Designing a minibinder against a bacterial 3'-5' exonuclease

A tryptophan on a target helix was the landmark of this site on a bacterial 3'-5' exonuclease. Around it lay leucines, a phenylalanine and many charged side chains. All structures and binding outcomes here were computed, and none was measured.

Target sequence: MLTQTTVESPLLNLTGTVHWRDRWWLLDVETSGLDRQEDDIIALRLACMENYNVIQEREILVRPRRPLRPWVEGLTGISNQTLEQALPLEEALRELDALDSPLLFLDRDFTLPFLRIACSRCGREFSKPCLLLDRLTAMLLGGSPRQKTERFLEKLPPPDRLRGMPPRNSDLRKLYELSLAVFYALENVHHIQDTAQLNDWNFYGIILSNLRGGRKC

Starting binder, 90 residues: MEKLKFESLEEMLKVMLKFREEFLKERGVDPDDEDFIEIMKELARFFREMFDEDMLFDESLYSLDLSGFSEKDQENIEQILYVVNFVYRH

The two are predicted to dock like this:
């Protein structure tokens, strides 16, 4: 029997059954640098997607421990002046915790580590239910979760039509477009309608692949 | 075209520094110019297209001993790596 240590689940802290059309909070995280210990989250960008429509969009600015370097300000478009009025980290994390539905984001060994360490700094564990779309997509298509979004989209059948309101933020829009393509493929190519069926499919598919050698993981 | 691989992360960083210098010189841009950020993004997309992704995103880069580089080179390396990651995420 294969164990979770050989296949990383795209579902984290999520114990209920969630249909792809149910409510998801798309998340994009901006930081002051790459060091998950020494650098800080400076923005949480959020879009509430329900029935494939973005019905609400938020940006929560987060006060870093140190001022941003000038080239970081230029790159992100977030100024130190703006961040003087940003929420303290603990308050920003309380707002994230208060969201009524699971998060959906690309981890890429970047987002989840930053969230975990940010929570730890505030004396808590990251416990928000979430779907790691990069892991889900890589599980569906094979390959690395670190592939760029355009490469994933090239391998997915285009949905016949996009339905609903996309987010205004361009990075959330890319996440939204990938989520629609992945959910479409899950529903219509793989006949997987929700997270419970995804868990069953993942476990069963691994066993069959090892026995027959003909199934993609 | 095959992705470029290097014998070490240090070698990759030396090559990145050289391309950074050449990109900025060729375009006549210094760090104070409005175009600097866009040129750095262009450089990052070039690295992403041409370099081996396992090396480019190796987390060991954060703990690599950079004492053999000048202080200026260390700052430029940090900048390159952050911009590469930024372009990758966005």
């Amino acid at each position: 029997m294969l164990t979770q240590t050989t296949v990383e689940s795209p579902l984290l802290n999520l114990t209920g059954t969630v249909h792809w059309r149910d409510r998801w909070w798309l998340l994009d995280v901006e930081t002051s640098g790459l060091d998950r210990q020494e650098d800080d989250i400076i923005a949480l960008r959020l879009a509430c997607m329900e029935n494939y429509n973005v019905i609400q969009e938020r940006e929560i600015l987060v006060r870093p421990r140190r001022p941003l370097r000038p080239w970081v300000e230029g790159l992100t478009g977030i100024s130190n002046q703006t961040l003087e009025q940003a929420l303290p980290l603990e308050e920003a994390l309380r707002e994230l915790d208060a969201l009524d539905s699971p998060l959906l984001f690309l981890d890429r060994d970047f987002t989840l580590p930053f969230l975990r360490i940010a929570c730890s700094r505030c004396g808590r564990e990251f416990s928000k239910p979430c779907l790691l779309l990069d892991r889900l997509t890589a599980m569906l298509l094979g390959g690395s979760p670190r592939q760029k979004t355009e490469r994933f989209l090239e391998k997915l059948p285009p949905p016949d039509r996009l339905r609903g309101m996309p987010p205004r933020n361009s990075d959330l829009r890319k996440l939204y477009e990938l989520s629609l393509a992945v959910f479409y493929a899950l529903e219509n190519v793989h006949h997987i309608q929700d997270t419970a069926q995804l868990n069953d499919w993942n476990f069963y598919g691994i066993i069959l692949s090892n026995l027959r050698g003909g199934r993609k993981c | 075209m095959e992705k470029l691989k290097f014998e070490s992360l240090e070698e990759m960083l030396k090559v990145m520094l050289k391309f950074r210098e050449e990109f900025l010189k060729e375009r006549g841009v210094d760090p104070d110019d409005e175009d600097f950020i866009e040129i750095m993004k262009e450089l990052a997309r070039f690295f992403r297209e041409m370099f081996d992704e396992d090396m480019l995103f190796d987390e060991s880069l954060y703990s690599l001993d950079l004492s053999g580089f000048s202080e200026k080179d260390q700052e430029n390396i940090e900048q390159i790596l952050y911009v590469v990651n930024f372009v990758y995420r966005h």

Most initial contacts came from the binder's fourth helix, which reached from the target's Trp71 and Leu75 to its Glu30 and Phe110. Each mutant was built from and compared with the best binder so far, called the parent.

With D30S and V83T, predicted binding rose. Binder position 30, in a loop, made no lasting contact in either form. On the fourth helix, Val83 had only grazed the target's Trp71 and Leu75, whereas the similarly sized Thr83 settled against Leu75. The binder's Glu75 also gained a salt bridge to target Arg69 and a hydrogen bond to Trp71. Neither mutation could be credited alone, and both were carried forward.

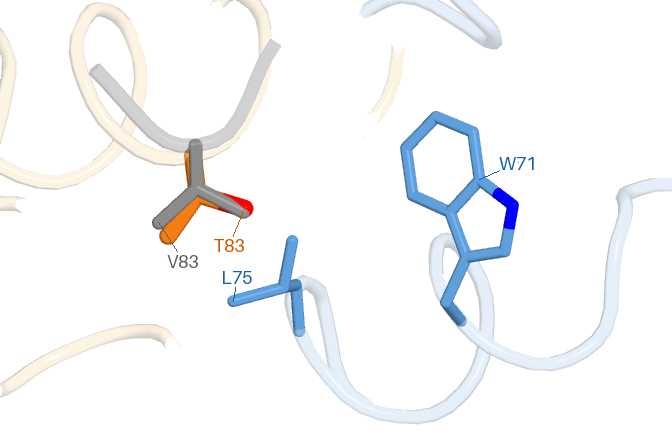
V83T near target Trp71 and Leu75, with the old side chain gray, the new one orange and target residues blue. Dashes in these pictures mark polar contacts in a single prediction; the text goes by what most predictions agree on, which may be fewer bonds.

The E49F and N85I mutant was judged worse than the parent in predicted binding. Position 49, on the binder's second helix, stayed clear of the target. On the fourth, Asn85 had rested against target Leu34, while Ile85 met Phe110 instead. That nonpolar pairing may not have repaid the loss of the bridge from binder Glu75 and of a hydrogen bond from binder Tyr82 to target Glu30.

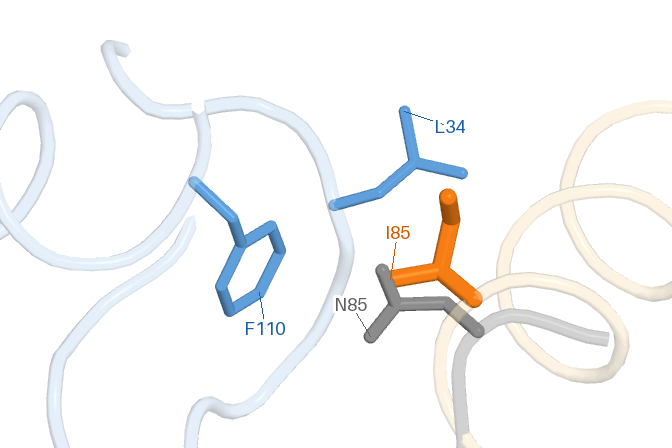
N85I with target Leu34 and Phe110.

Calculations indicated that Y82D with Y88R strongly disfavored complex formation. The binder's Tyr82 had hydrogen-bonded to the target's Glu30 and Thr31 backbone while lying among Gly33, Leu34, Trp71 and Leu75. The short, charged Asp82 bridged to target Arg69 but gave up most of that pocket. Further along the helix, Tyr88 had bonded to the target's Arg108 and Arg146 backbone, whereas Arg88 brought a positive charge near Arg146. The binder shifted position.

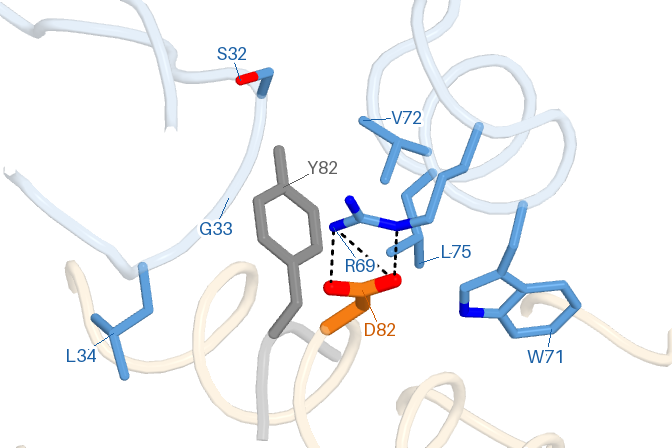
Y82D with target Gly33, Leu34, Arg69, Trp71 and Leu75.

D54E with Y82P made a much weaker predicted binder. On the third helix, Asp54 had scarcely reached target Arg146, and the longer Glu54 formed a salt bridge with it. Pro82, however, touched only target Leu34. Proline lacks tyrosine's reach and hydroxyl and tends to distort helices, which probably outweighed the new bridge.

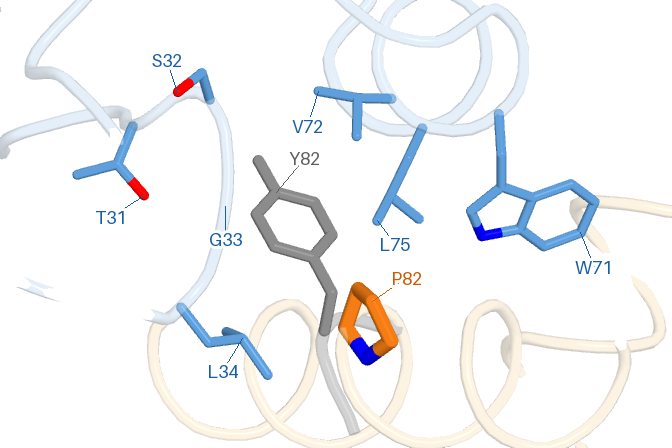
Y82P with target Thr31, Leu34, Trp71 and Leu75.

The K41R and Y82H mutant looked far worse than the parent in the models. On the second helix, Lys41 had leaned on target Leu75, and Arg41 hydrogen-bonded to its backbone. His82 kept a ring in the pocket but lost the bonds to target Glu30 and Thr31. All three replacements of Tyr82 had lost these bonds, suggesting that its hydroxyl mattered, although each came with another mutation.

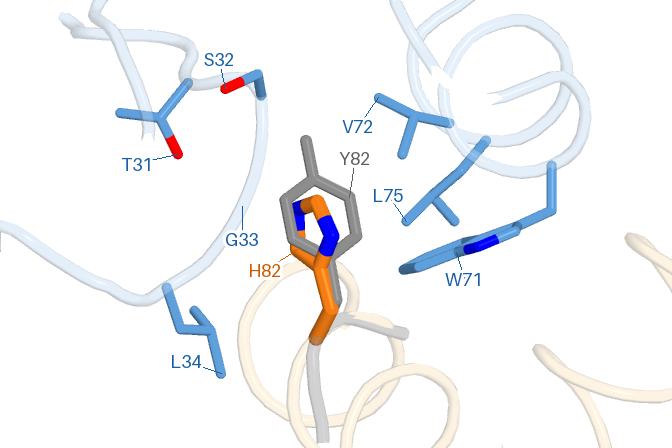
Y82H with target Thr31, Gly33, Leu34, Trp71 and Leu75.

Given F57M and R89E, predicted binding dropped. Met57, on the third helix, fitted closer to target Arg146 than Phe57 had. Near the end of the fourth helix, Arg89 had paired with target Glu30 and lain against Phe110. Glu89 lost both and paired with target Arg108, so the charge reversal plausibly suited this acidic spot poorly.

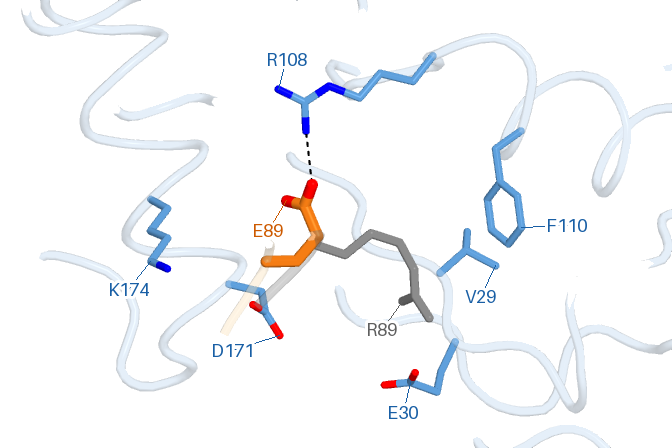
R89E with target Glu30, Arg108 and Phe110.

The I37L and E49D mutant was judged equivalent to the parent in modelled binding. On the second helix, Ile37 had covered the target's Trp71, Gly74 and Leu75, and its isomer Leu37 kept Trp71 and Gly74. Position 49 again made no lasting contact. These conservative changes were not retained.

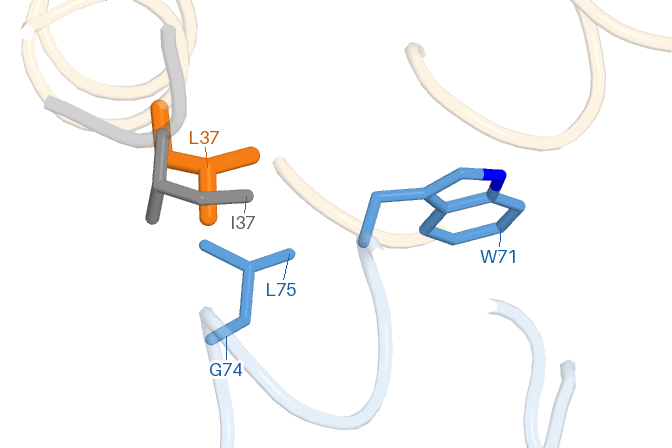
I37L with target Trp71, Gly74 and Leu75.

R48Y with R89L was computed to be roughly neutral toward complex formation. On the second helix, Arg48 had sat against the like-charged target Lys148, which Tyr48 only brushed. Leu89 lost the bridge to target Glu30 but lay against Arg108 and Arg146, its backbone bonding to Arg108. New packing and relieved repulsion may have offset the lost bridge. The parent was kept.

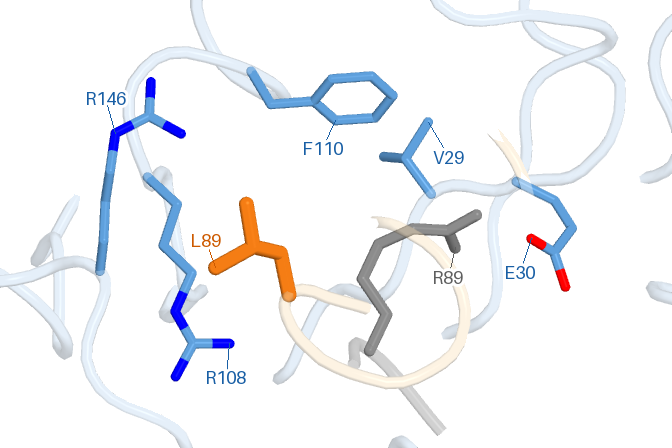
R89L with target Glu30, Arg108, Phe110 and Arg146.

F57L with F86T gave a far weaker predicted binder. Leu57 drew closer to target Arg146 than Phe57 had and gained a backbone hydrogen bond to it. On the fourth helix, Phe86 had covered the target's Leu75 and Thr76, while the small Thr86 hardly reached Leu75. Losing that aromatic surface seemed the likelier cause.

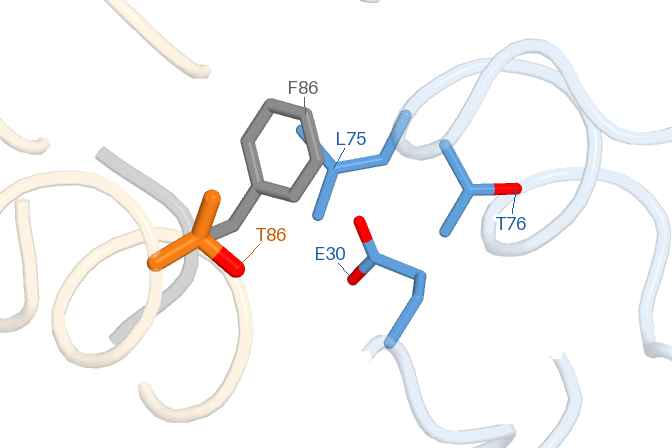
F86T with target Glu30, Leu75 and Thr76.

The R48I and R89Q mutant looked much worse than the parent in the predictions. Ile48 largely withdrew from target Lys148, as Tyr48 had. Gln89 lost the target's Glu30 and Phe110 and only skimmed Arg108 and Asp171. Unlike leucine, it offered little packing in exchange for the salt bridge, which may explain the difference.

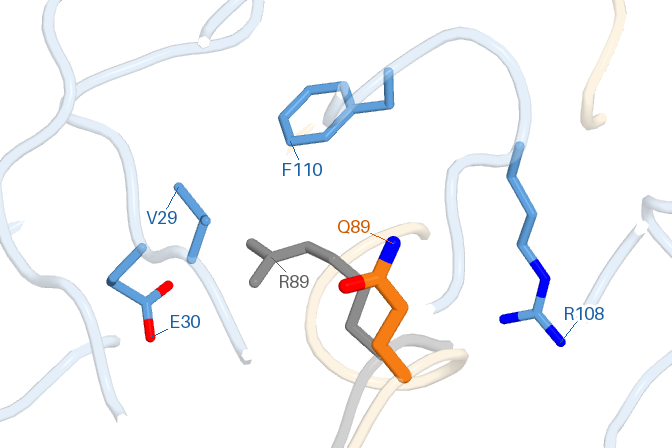
R89Q with target Glu30, Arg108 and Phe110.

With I37A and R48L, predicted binding stayed about level. Ala37 lost target Trp71 and only grazed Gly74 and Leu75, while Leu48 left Lys148 altogether. Either neither position contributed much, or lost packing and relieved repulsion cancelled. The parent remained.

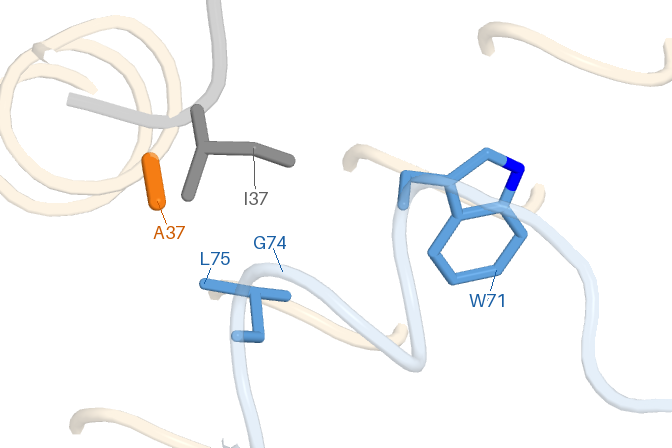
I37A with target Trp71, Gly74 and Leu75.

The Q79M and F86Y mutant was judged better than the parent in computed binding. On the fourth helix, Met79 lay against target Trp71 as Gln79 had, but with a less polar side chain. Tyr86 kept a ring on target Leu75, exchanged contact with Thr76 for Glu30, and added a hydrogen bond to the Leu75 backbone. Either mutation could have helped, and both entered the parent.

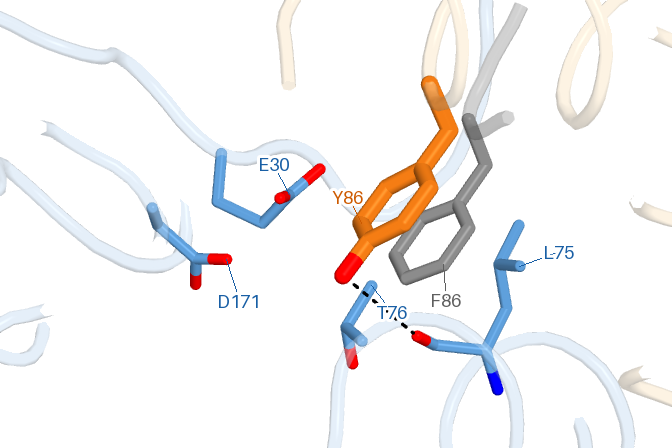
F86Y with target Glu30, Leu75 and Thr76.

Calculations indicated that Y86L with R89P heavily disfavored the complex. Leu86 still touched target Leu75 but lost the hydrogen bond. In this parent, Arg89 had bridged to the target's Asp28 and Glu30, bonded to the Val29 backbone and lain against Phe110. Pro89 met only target Glu150, so the loss of this polar network was a likely cause.

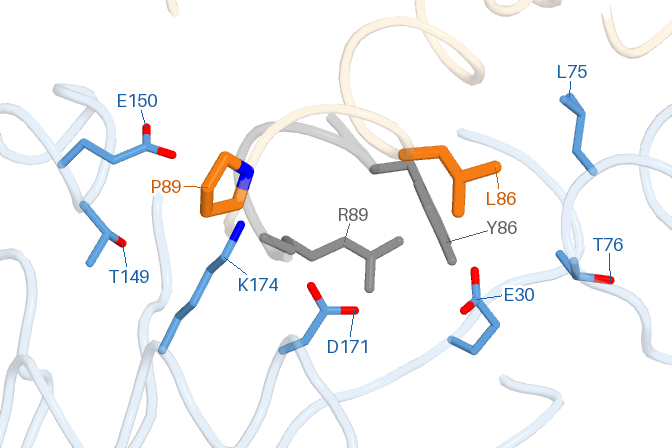
R89P and Y86L with target Glu30, Leu75 and Glu150.

R48I with N85H made a weaker predicted binder. Arg48 now had a salt bridge to target Glu150, which Ile48 could not form. Asn85 had hydrogen-bonded to target Asp107 while touching Leu34 and Phe110, and the bulkier His85 kept only Leu34. Either lost polar contact could have contributed.

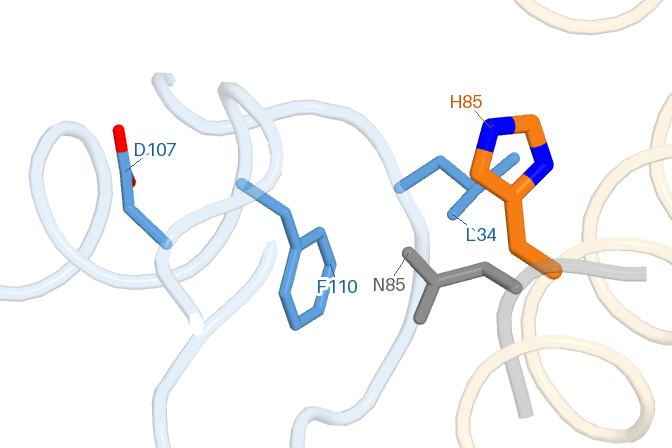
N85H with target Leu34, Asp107 and Phe110.

The I37L and L64P mutant looked better than the parent in the models. Ile37 had by now touched only the target's Gly74 and Leu75, and Leu37 added Trp71. Binder position 64, in a loop, had no lasting target contact before or after, though proline may have stiffened the loop. Since I37L had earlier appeared in a neutral pair, the contacts did not settle the cause. Both mutations were kept.

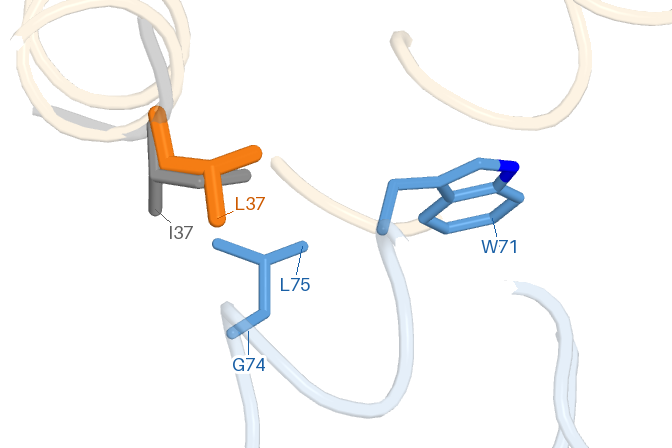
I37L with target Trp71, Gly74 and Leu75.

This mutant was the best design overall, carrying D30S, I37L, L64P, Q79M, V83T and F86Y. It was predicted to bind far better than the starting binder, with a confidently modelled interface.

Final binder: MEKLKFESLEEMLKVMLKFREEFLKERGVSPDDEDFLEIMKELARFFREMFDEDMLFDESLYSPDLSGFSEKDQENIEMILYTVNYVYRH

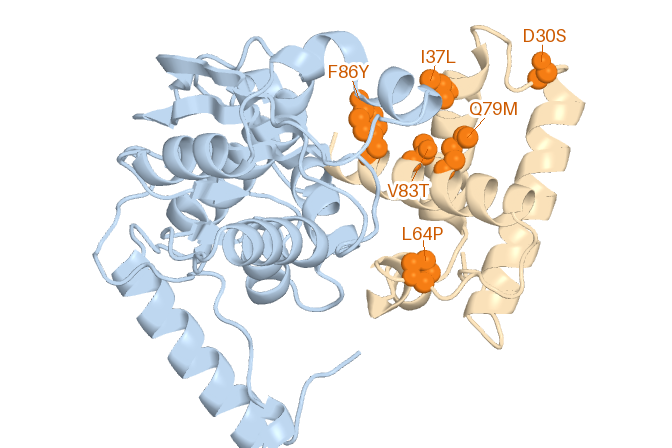
The whole final complex, with the target pale blue, the binder pale orange and side chains that differ from the start as orange spheres.

Because mutations came in pairs, lessons about single positions remained inferences. The predictions favored an interface carried by the binder's fourth helix. Position 82 suited tyrosine, with its ring beside the target's Trp71 and Leu75 and its hydroxyl reaching Glu30 and Thr31. Position 86 suited an aromatic ring over target Leu75, with tyrosine adding a hydrogen bond. Arg89 matched the target's acidic Asp28 and Glu30, although leucine was tolerated in one pairing, and Asn85 fitted beside target Asp107. Around the target's Trp71 and Leu75, the favored design placed Leu37, Met79 and Thr83, while binder Glu75 and Glu78 paired with target Arg69.

Binder positions 37 and 48 tolerated several side chains, at least in an earlier parent. The predictions argued against replacing Tyr82, against smaller nonaromatic residues at 86, against isoleucine or histidine at 85, and against glutamate, glutamine or proline at 89. Above all, they favored aromatic packing paired with well-placed hydrogen bonds, and a new salt bridge elsewhere did not make up for losing them.